Substitutions in a minibinder against glycine cleavage system H protein

The target is the H protein of the glycine cleavage system from Rhodospirillales, a lipoyl-bearing carrier of reaction intermediates.

Target sequence: MAELFYTQEHQWISIENTVGTVGITDFAQKQLGDLVFVECPEVQKLYYKNEEVAVVESSKAASEVYMPVDGIILEINLILEAKPSLINSDPEGKGWIFRTKISNITDLRQLMDLKNYKSFLEESN

Starting minibinder, 65 residues: SVEEDMKEARKKLRKVKTIEELPEAIKAIKKVAREYLKQGRTEELKKEQKETSKAVEKKLDELEQ

This is the structural model for those sequences.
Amino acid sequence: MAELFYTQEHQWISIENTVGTVGITDFAQKQLGDLVFVECPEVQKLYYKNEEVAVVESSKAASEVYMPVDGIILEINLILEAKPSLINSDPEGKGWIFRTKISNITDLRQLMDLKNYKSFLEESN
Amino acid sequence: SVEEDMKEARKKLRKVKTIEELPEAIKAIKKVAREYLKQGRTEELKKEQKETSKAVEKKLDELEQ
């Protein structure tokens, strides 16, 4: 059973074995508003931690999505690319953006669990 | 026009026969979506995306059969 872990840049990742599923948090989608465009990463491409891996755009703003761990992209959410508002309705579930093969397990050390992420949000807002 | 381009992109989507072909059809749709945004026609794009999402979901259901 996968549970969500979080970054300070408001990405979530669920990890099962060596595969991570990645999206943006509920907090992030609320800050952005109604999403109308998603630029997903390139499948089979290696991205490094903190590299820009995707872009989400609302009518008001665009926001970069940063790679939470080193990894090669296994797949992207094709329905999301046609229906970006899925991020608004189910950001931490059906609104996932991509799946990655995790290359560097030590990257996991910087992830927050839900409790720590909620505390981070309260301190930052 | 962007309206005609979107209709053409959805036509390409309807012709998809395999899951491997779907990314290119979606890429065409996204290119037109970008054009709507460049022209500041965000509300029109949201309406188009309702139609496009139905088409993509239907295609995915067909391909999973």

The site on the target includes hydrophobic strand residues, Val36 and Phe37, with acidic Asp34, Glu39 and Glu57 nearby. A largely helical stretch adds Leu78, Ile79, Glu81, Ala82, Lys83 and Ser85. The binder meets this surface with its second and third helices. Nothing here has been assayed; all structures and effects on binding are computed.

The first step is Glu57Asp in the binder's third helix, where the glutamate forms a salt bridge with target Lys83. If this substitution is applied, predicted binding goes up sharply, and the variant becomes the running best. Asp57 keeps the bridge while other contacts shift. Binder Arg34 pairs with target Glu39 instead of target Glu57, binder Leu37 trades target Val36 for target Glu57, binder Glu43 gains a hydrogen bond to target Ser59, and binder Val56 leaves target Ile79. The shorter acid may let the helices settle more favorably while preserving the charge pair.

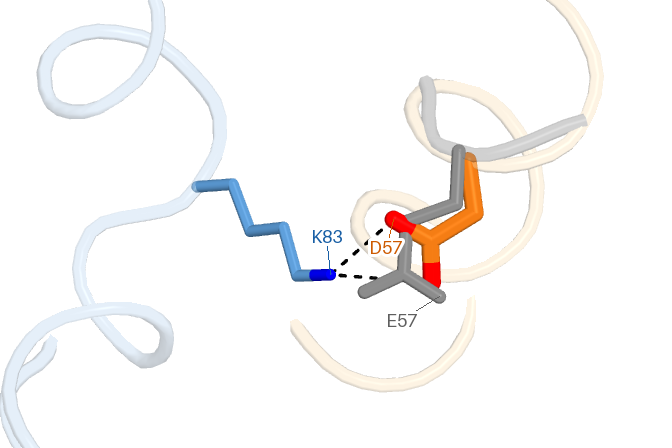
Glu57Asp beside target Lys83, with the old binder laid onto the new pose; in close-ups the old side chain is gray, the new one orange and target residues blue. Here and below, any dashes link polar atoms that lie close in one sampled model; the discussion ignores those that don't recur across predictions.

Leu37Tyr replaces a second-helix leucine that rests against target Phe37 and Glu57. According to the prediction, this variant binds far worse than the running best. The tyrosine keeps both neighbors and hydrogen-bonds to target Glu57, while binder Gln49 gains packing against target Val36. These contacts do not explain the loss, though accommodating a larger, more polar ring may carry a cost.

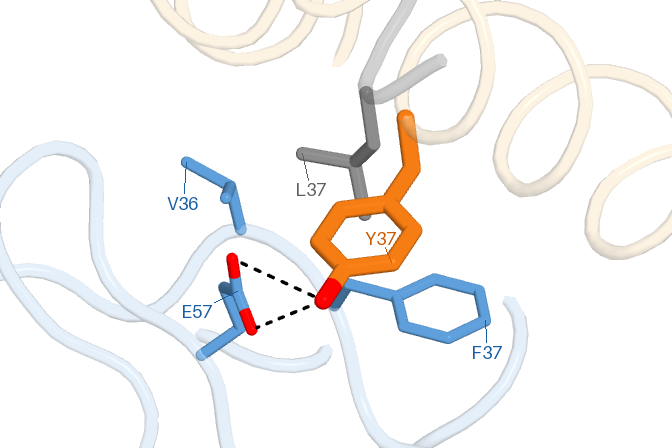
Leu37Tyr with target Val36, Phe37 and Glu57.

Lys30His+Ala33Trp alters two second-helix residues that touch target Phe37; the lysine also lies against target Glu81 and forms salt bridges with it and Glu39. Carrying both substitutions, the binder is expected to bind far worse than the running best. It cannot be placed reliably on the target. A mostly neutral histidine could forfeit the salt bridges, and tryptophan could crowd Phe37, but their effects are not separated.

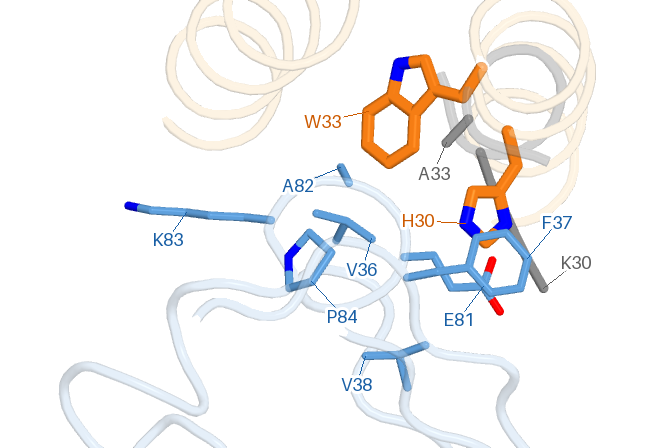
Lys30His+Ala33Trp with target residues including Phe37, Val38, Glu81 and Ala82.

Lys46Ile changes a third-helix lysine that contacts target Val36 and Asp34, pairing with the latter's charge. If it is applied, modelled binding drops steeply. No dependable bound arrangement emerges. A plausible reason is that isoleucine supplies hydrocarbon but has neither the reach nor the charge to partner Asp34.

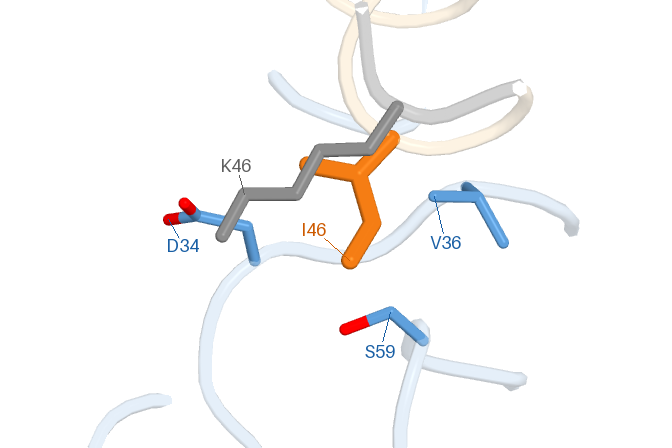
Lys46Ile laid onto the earlier design's pose, with target Asp34, Val36 and Ser59.

Glu43Lys+Leu60Lys acts at opposite ends of the third helix, where Glu43 hydrogen-bonds to target Ser59 and Leu60 sits against target Ile79. The prediction has this variant binding far worse than the running best. Lys43 finds no lasting partner on the target, and Lys60 only grazes Ile79. The lost hydrogen bond, the weakened hydrophobic packing, or both could be responsible.

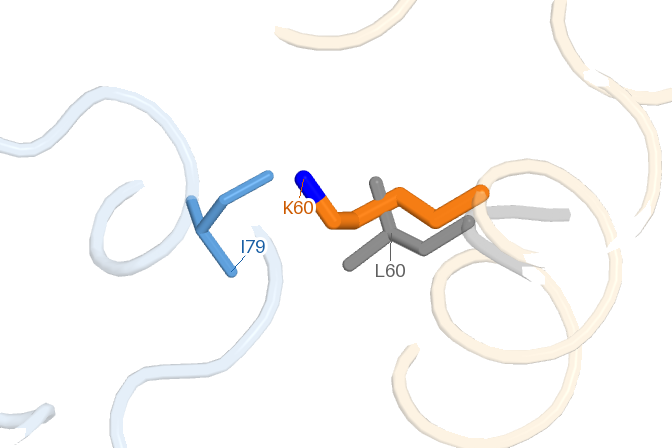
Leu60Lys beside target Ile79.

Ala33Phe changes only the binder alanine that touches target Phe37. With this substitution, the binder is predicted to bind much more weakly than the running best. Its position on the target is uncertain, so no new contacts can be assigned. Since a methyl group already reaches Phe37, there is probably too little room for an aromatic ring.

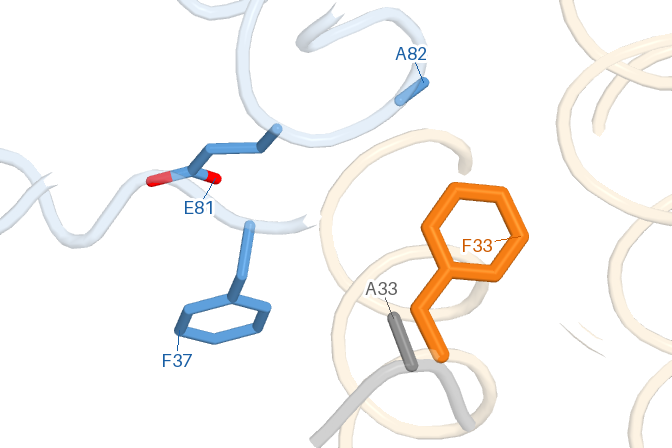
Ala33Phe with target Phe37, Glu81 and Ala82.

In Lys27His+Gln49Ile, the second-helix lysine has no persistent target contact, while the third-helix glutamine hydrogen-bonds to the backbone of target Val36. If the pair is applied, computed binding falls greatly, and the complex has no well-defined geometry. An isoleucine side chain cannot make that hydrogen bond, which points to position 49, although a contribution from His27 cannot be excluded.

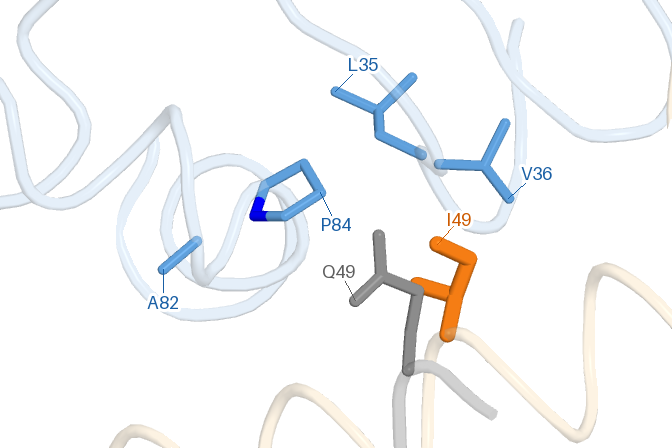
Gln49Ile with target Leu35, Val36, Ala82 and Pro84.

Ser53Asp+Asp61Glu lies in the third helix, where Ser53 touches target Lys83 and Asp61 has no regular partner on the target. According to the prediction, this variant binds better than the running best, and both substitutions are carried forward. Asp53 stays against Lys83 and adds a hydrogen bond to target Ser85. Glu61 remains uninvolved, and binder Gln49 loses its bond to the target Val36 backbone. The new hydrogen bond and the extra negative charge near Lys83 offer a likely explanation, but neither substitution is tested alone.

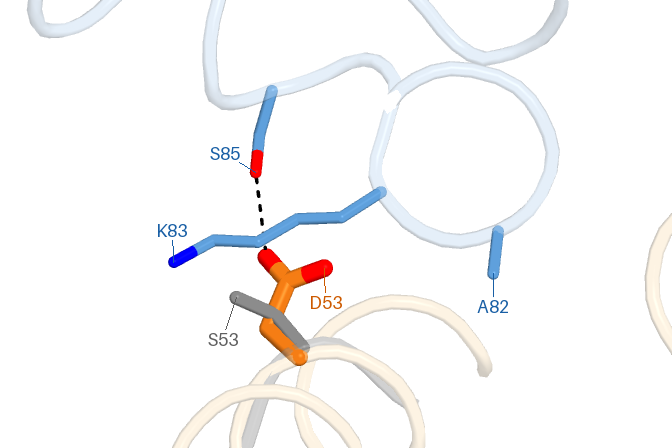
Ser53Asp with target Ala82, Lys83 and Ser85.

Ala55Val enlarges a third-helix residue that makes no sustained contact with the target. Carrying it, the binder is expected to bind much like the running best, which stays unchanged. The valine does not engage the target either, which probably accounts for the similarity.

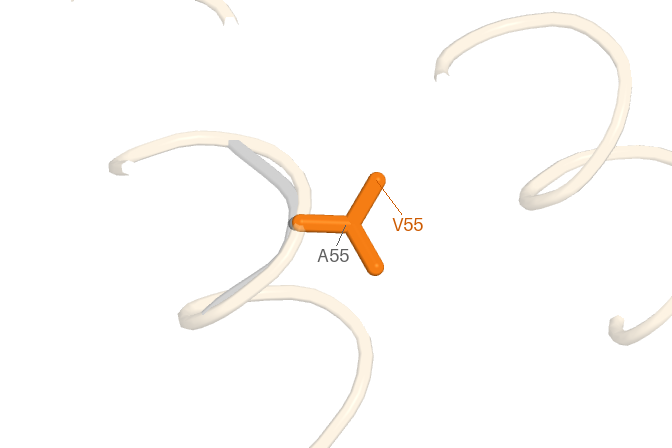
Ala55Val, with no target residue close enough to be drawn.

Ile19Phe changes a second-helix residue that also lies outside the interface. If it is applied, predicted binding goes up, and the variant becomes the running best. Phe19 makes no consistent target contact, but binder Gln49 gains a hydrogen bond to the backbone of target Leu35. Direct contacts at position 19 cannot explain the gain; an adjustment in the binder's own packing is one possibility.

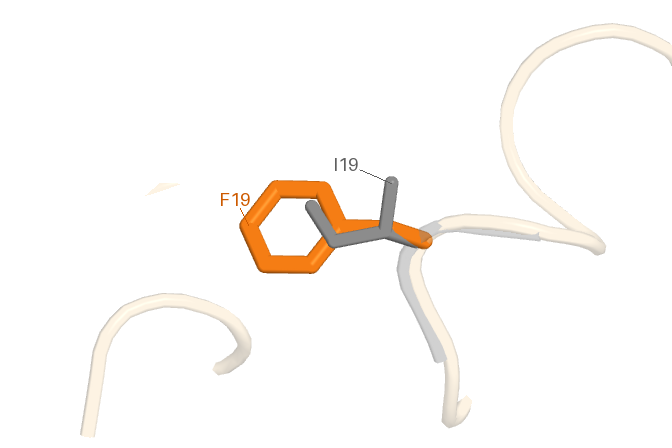
Ile19Phe, with no target residue near enough to show.

Lys30Val replaces the binder lysine that lies along target Phe37 and Glu81 and forms salt bridges with Glu39 and Glu81. By the prediction, this variant binds worse than the running best. Valine still touches Phe37 and Glu81, but the bridges disappear. Binder Ile26 also parts from target Glu81, and binder Ile29 from target Ala82. Lysine appears to suit this spot because its long chain covers the aromatic ring while its amine reaches the acids.

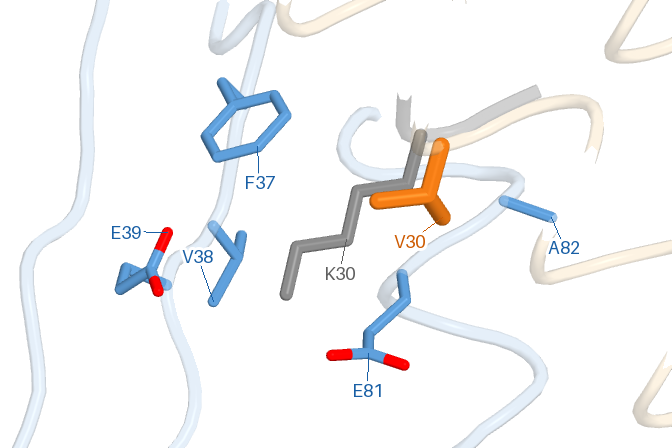
Lys30Val with target residues including Phe37, Glu39 and Glu81.

Ala33Thr returns to the binder alanine facing target Phe37. With threonine there, the binder is modelled as binding about as well as the running best, and alanine is retained. Thr33 keeps the Phe37 contact, while the hydrogen bond from binder Gln49 moves along the target backbone from Leu35 to Val36. Together with Ala33Phe, this suggests room for a small side chain but not a bulky one.

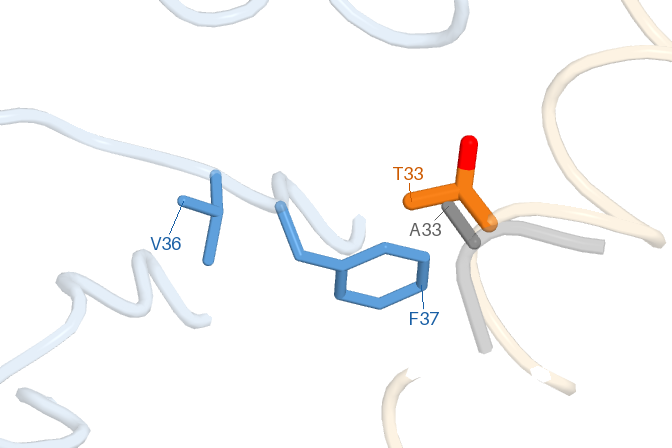
Ala33Thr with target Val36 and Phe37.

Thr18Ser removes a methyl group from a binder loop residue with no stable target contact. If it is applied, predicted binding stays essentially flat, and the substitution is not kept. Serine likewise remains out of the interface, consistent with a conservative change having little effect.

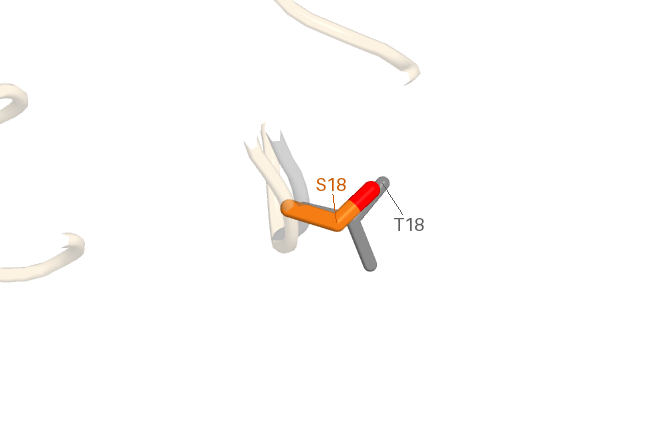
Thr18Ser, with no target residue within drawing distance.

Lys30Leu+Leu60His replaces the binder lysine that engages target Phe37, Glu39 and Glu81, along with the leucine on target Ile79. According to the prediction, this variant binds far worse than the running best. No trustworthy placement is obtained. Leucine cannot form salt bridges, a deficit it shares with Val30, and histidine is a more polar partner for Ile79, so both substitutions may contribute.

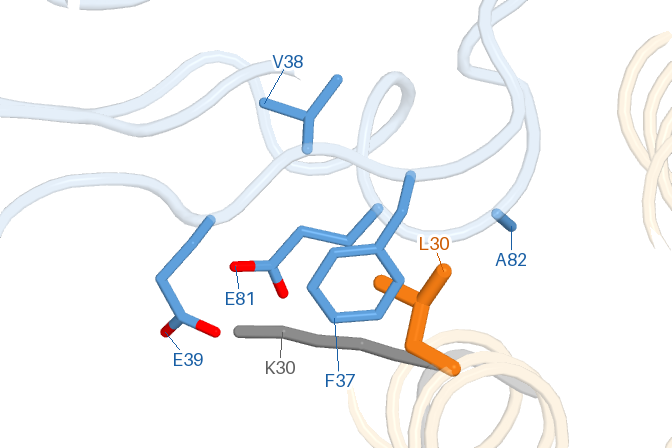
Lys30Leu laid onto the earlier design's pose, with target residues including Phe37, Glu39 and Glu81.

In Gln49Leu+Asp57Glu, the binder glutamine being replaced touches target Val36 and hydrogen-bonds to the Leu35 backbone, while the aspartate pairs with target Lys83. Carrying both substitutions, the binder is expected to bind worse than the running best. Leu49 keeps the Val36 contact without the hydrogen bond, and binder Glu57 retains the salt bridge and also leans against Lys83. The decline fits the first step's preference for aspartate, although losing the glutamine amide may matter too.

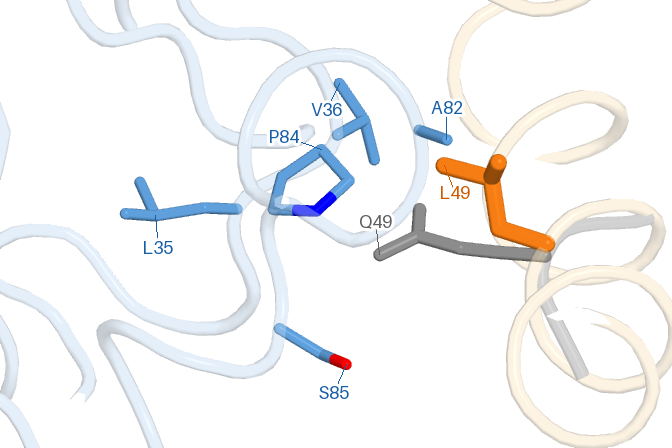
Gln49Leu with target residues including Leu35, Val36 and Pro84.

Thr42Ile changes a third-helix threonine that contacts target Val36 and Ser59. If it is applied, computed binding stays about level, and the running best keeps threonine. Ile42 touches Ser59 but no longer Val36, suggesting that neither the hydroxyl nor that particular contact is essential.

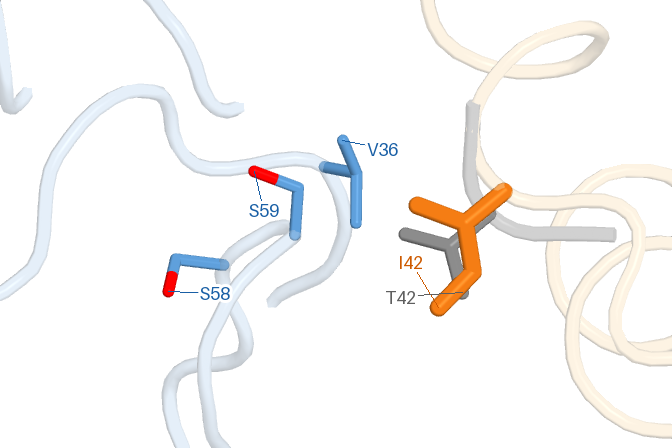
Thr42Ile with target Val36, Ser58 and Ser59.

Leu45Val+Gln49Leu alters neighboring turns of the third helix. Both original residues rest on target Val36, and Gln49 also bonds to the target Leu35 backbone. The prediction has this variant binding far worse than the running best, with no reliable bound structure. Shortening residue 45 while removing the amide at 49 may loosen the hold on this strand, but the share of each is unknown.

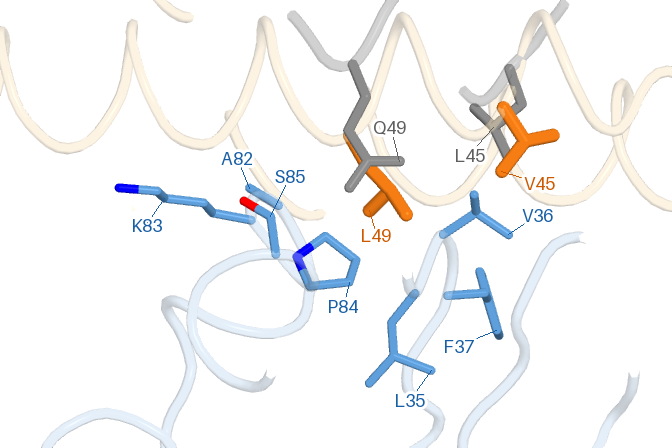
Leu45Val+Gln49Leu laid onto the earlier design's pose, with target residues including Leu35, Val36 and Phe37.

The best design overall carries Ile19Phe+Ser53Asp+Glu57Asp+Asp61Glu. It is predicted to bind far better than the starting binder, and its interface is modelled with confidence.

Its sequence is: SVEEDMKEARKKLRKVKTFEELPEAIKAIKKVAREYLKQGRTEELKKEQKETDKAVDKKLEELEQ

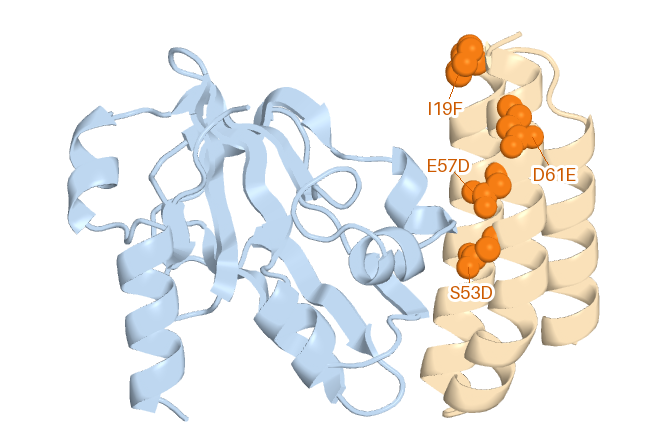
The whole final complex, with the target pale blue, the binder pale orange and side chains that differ from the start as orange spheres.

The predictions favor hydrophobic packing bordered by matched charges. Binder Pro23, Ile26, Ile29 and Leu60 cover the target's helical patch at Leu78, Ile79 and Ala82, while binder Ala33, Leu37 and Leu45 meet target Val36 and Phe37. Long, positive side chains face the target's acids: Lys30 pairs with Glu39 and Glu81, Arg34 with Glu39, and Lys46 with Asp34. Near target Lys83 and Ser85, short acids are favored, clearly at binder position 57 and probably at 53. Glutamine at binder position 49 can reach the target backbone, and every variant replacing it is predicted to bind worse, though each also carries another substitution. Phenylalanine is preferred to isoleucine at binder position 19, apparently for indirect reasons.

The same predictions argue against a bulky ring at binder position 33, tyrosine at 37, and uncharged replacements at 30 or 46. On the weaker evidence of paired substitutions, they also discourage polar residues at 60 and a shorter side chain at 45. Positions 18, 42 and 55 accept the modest changes tried with little difference in expected binding.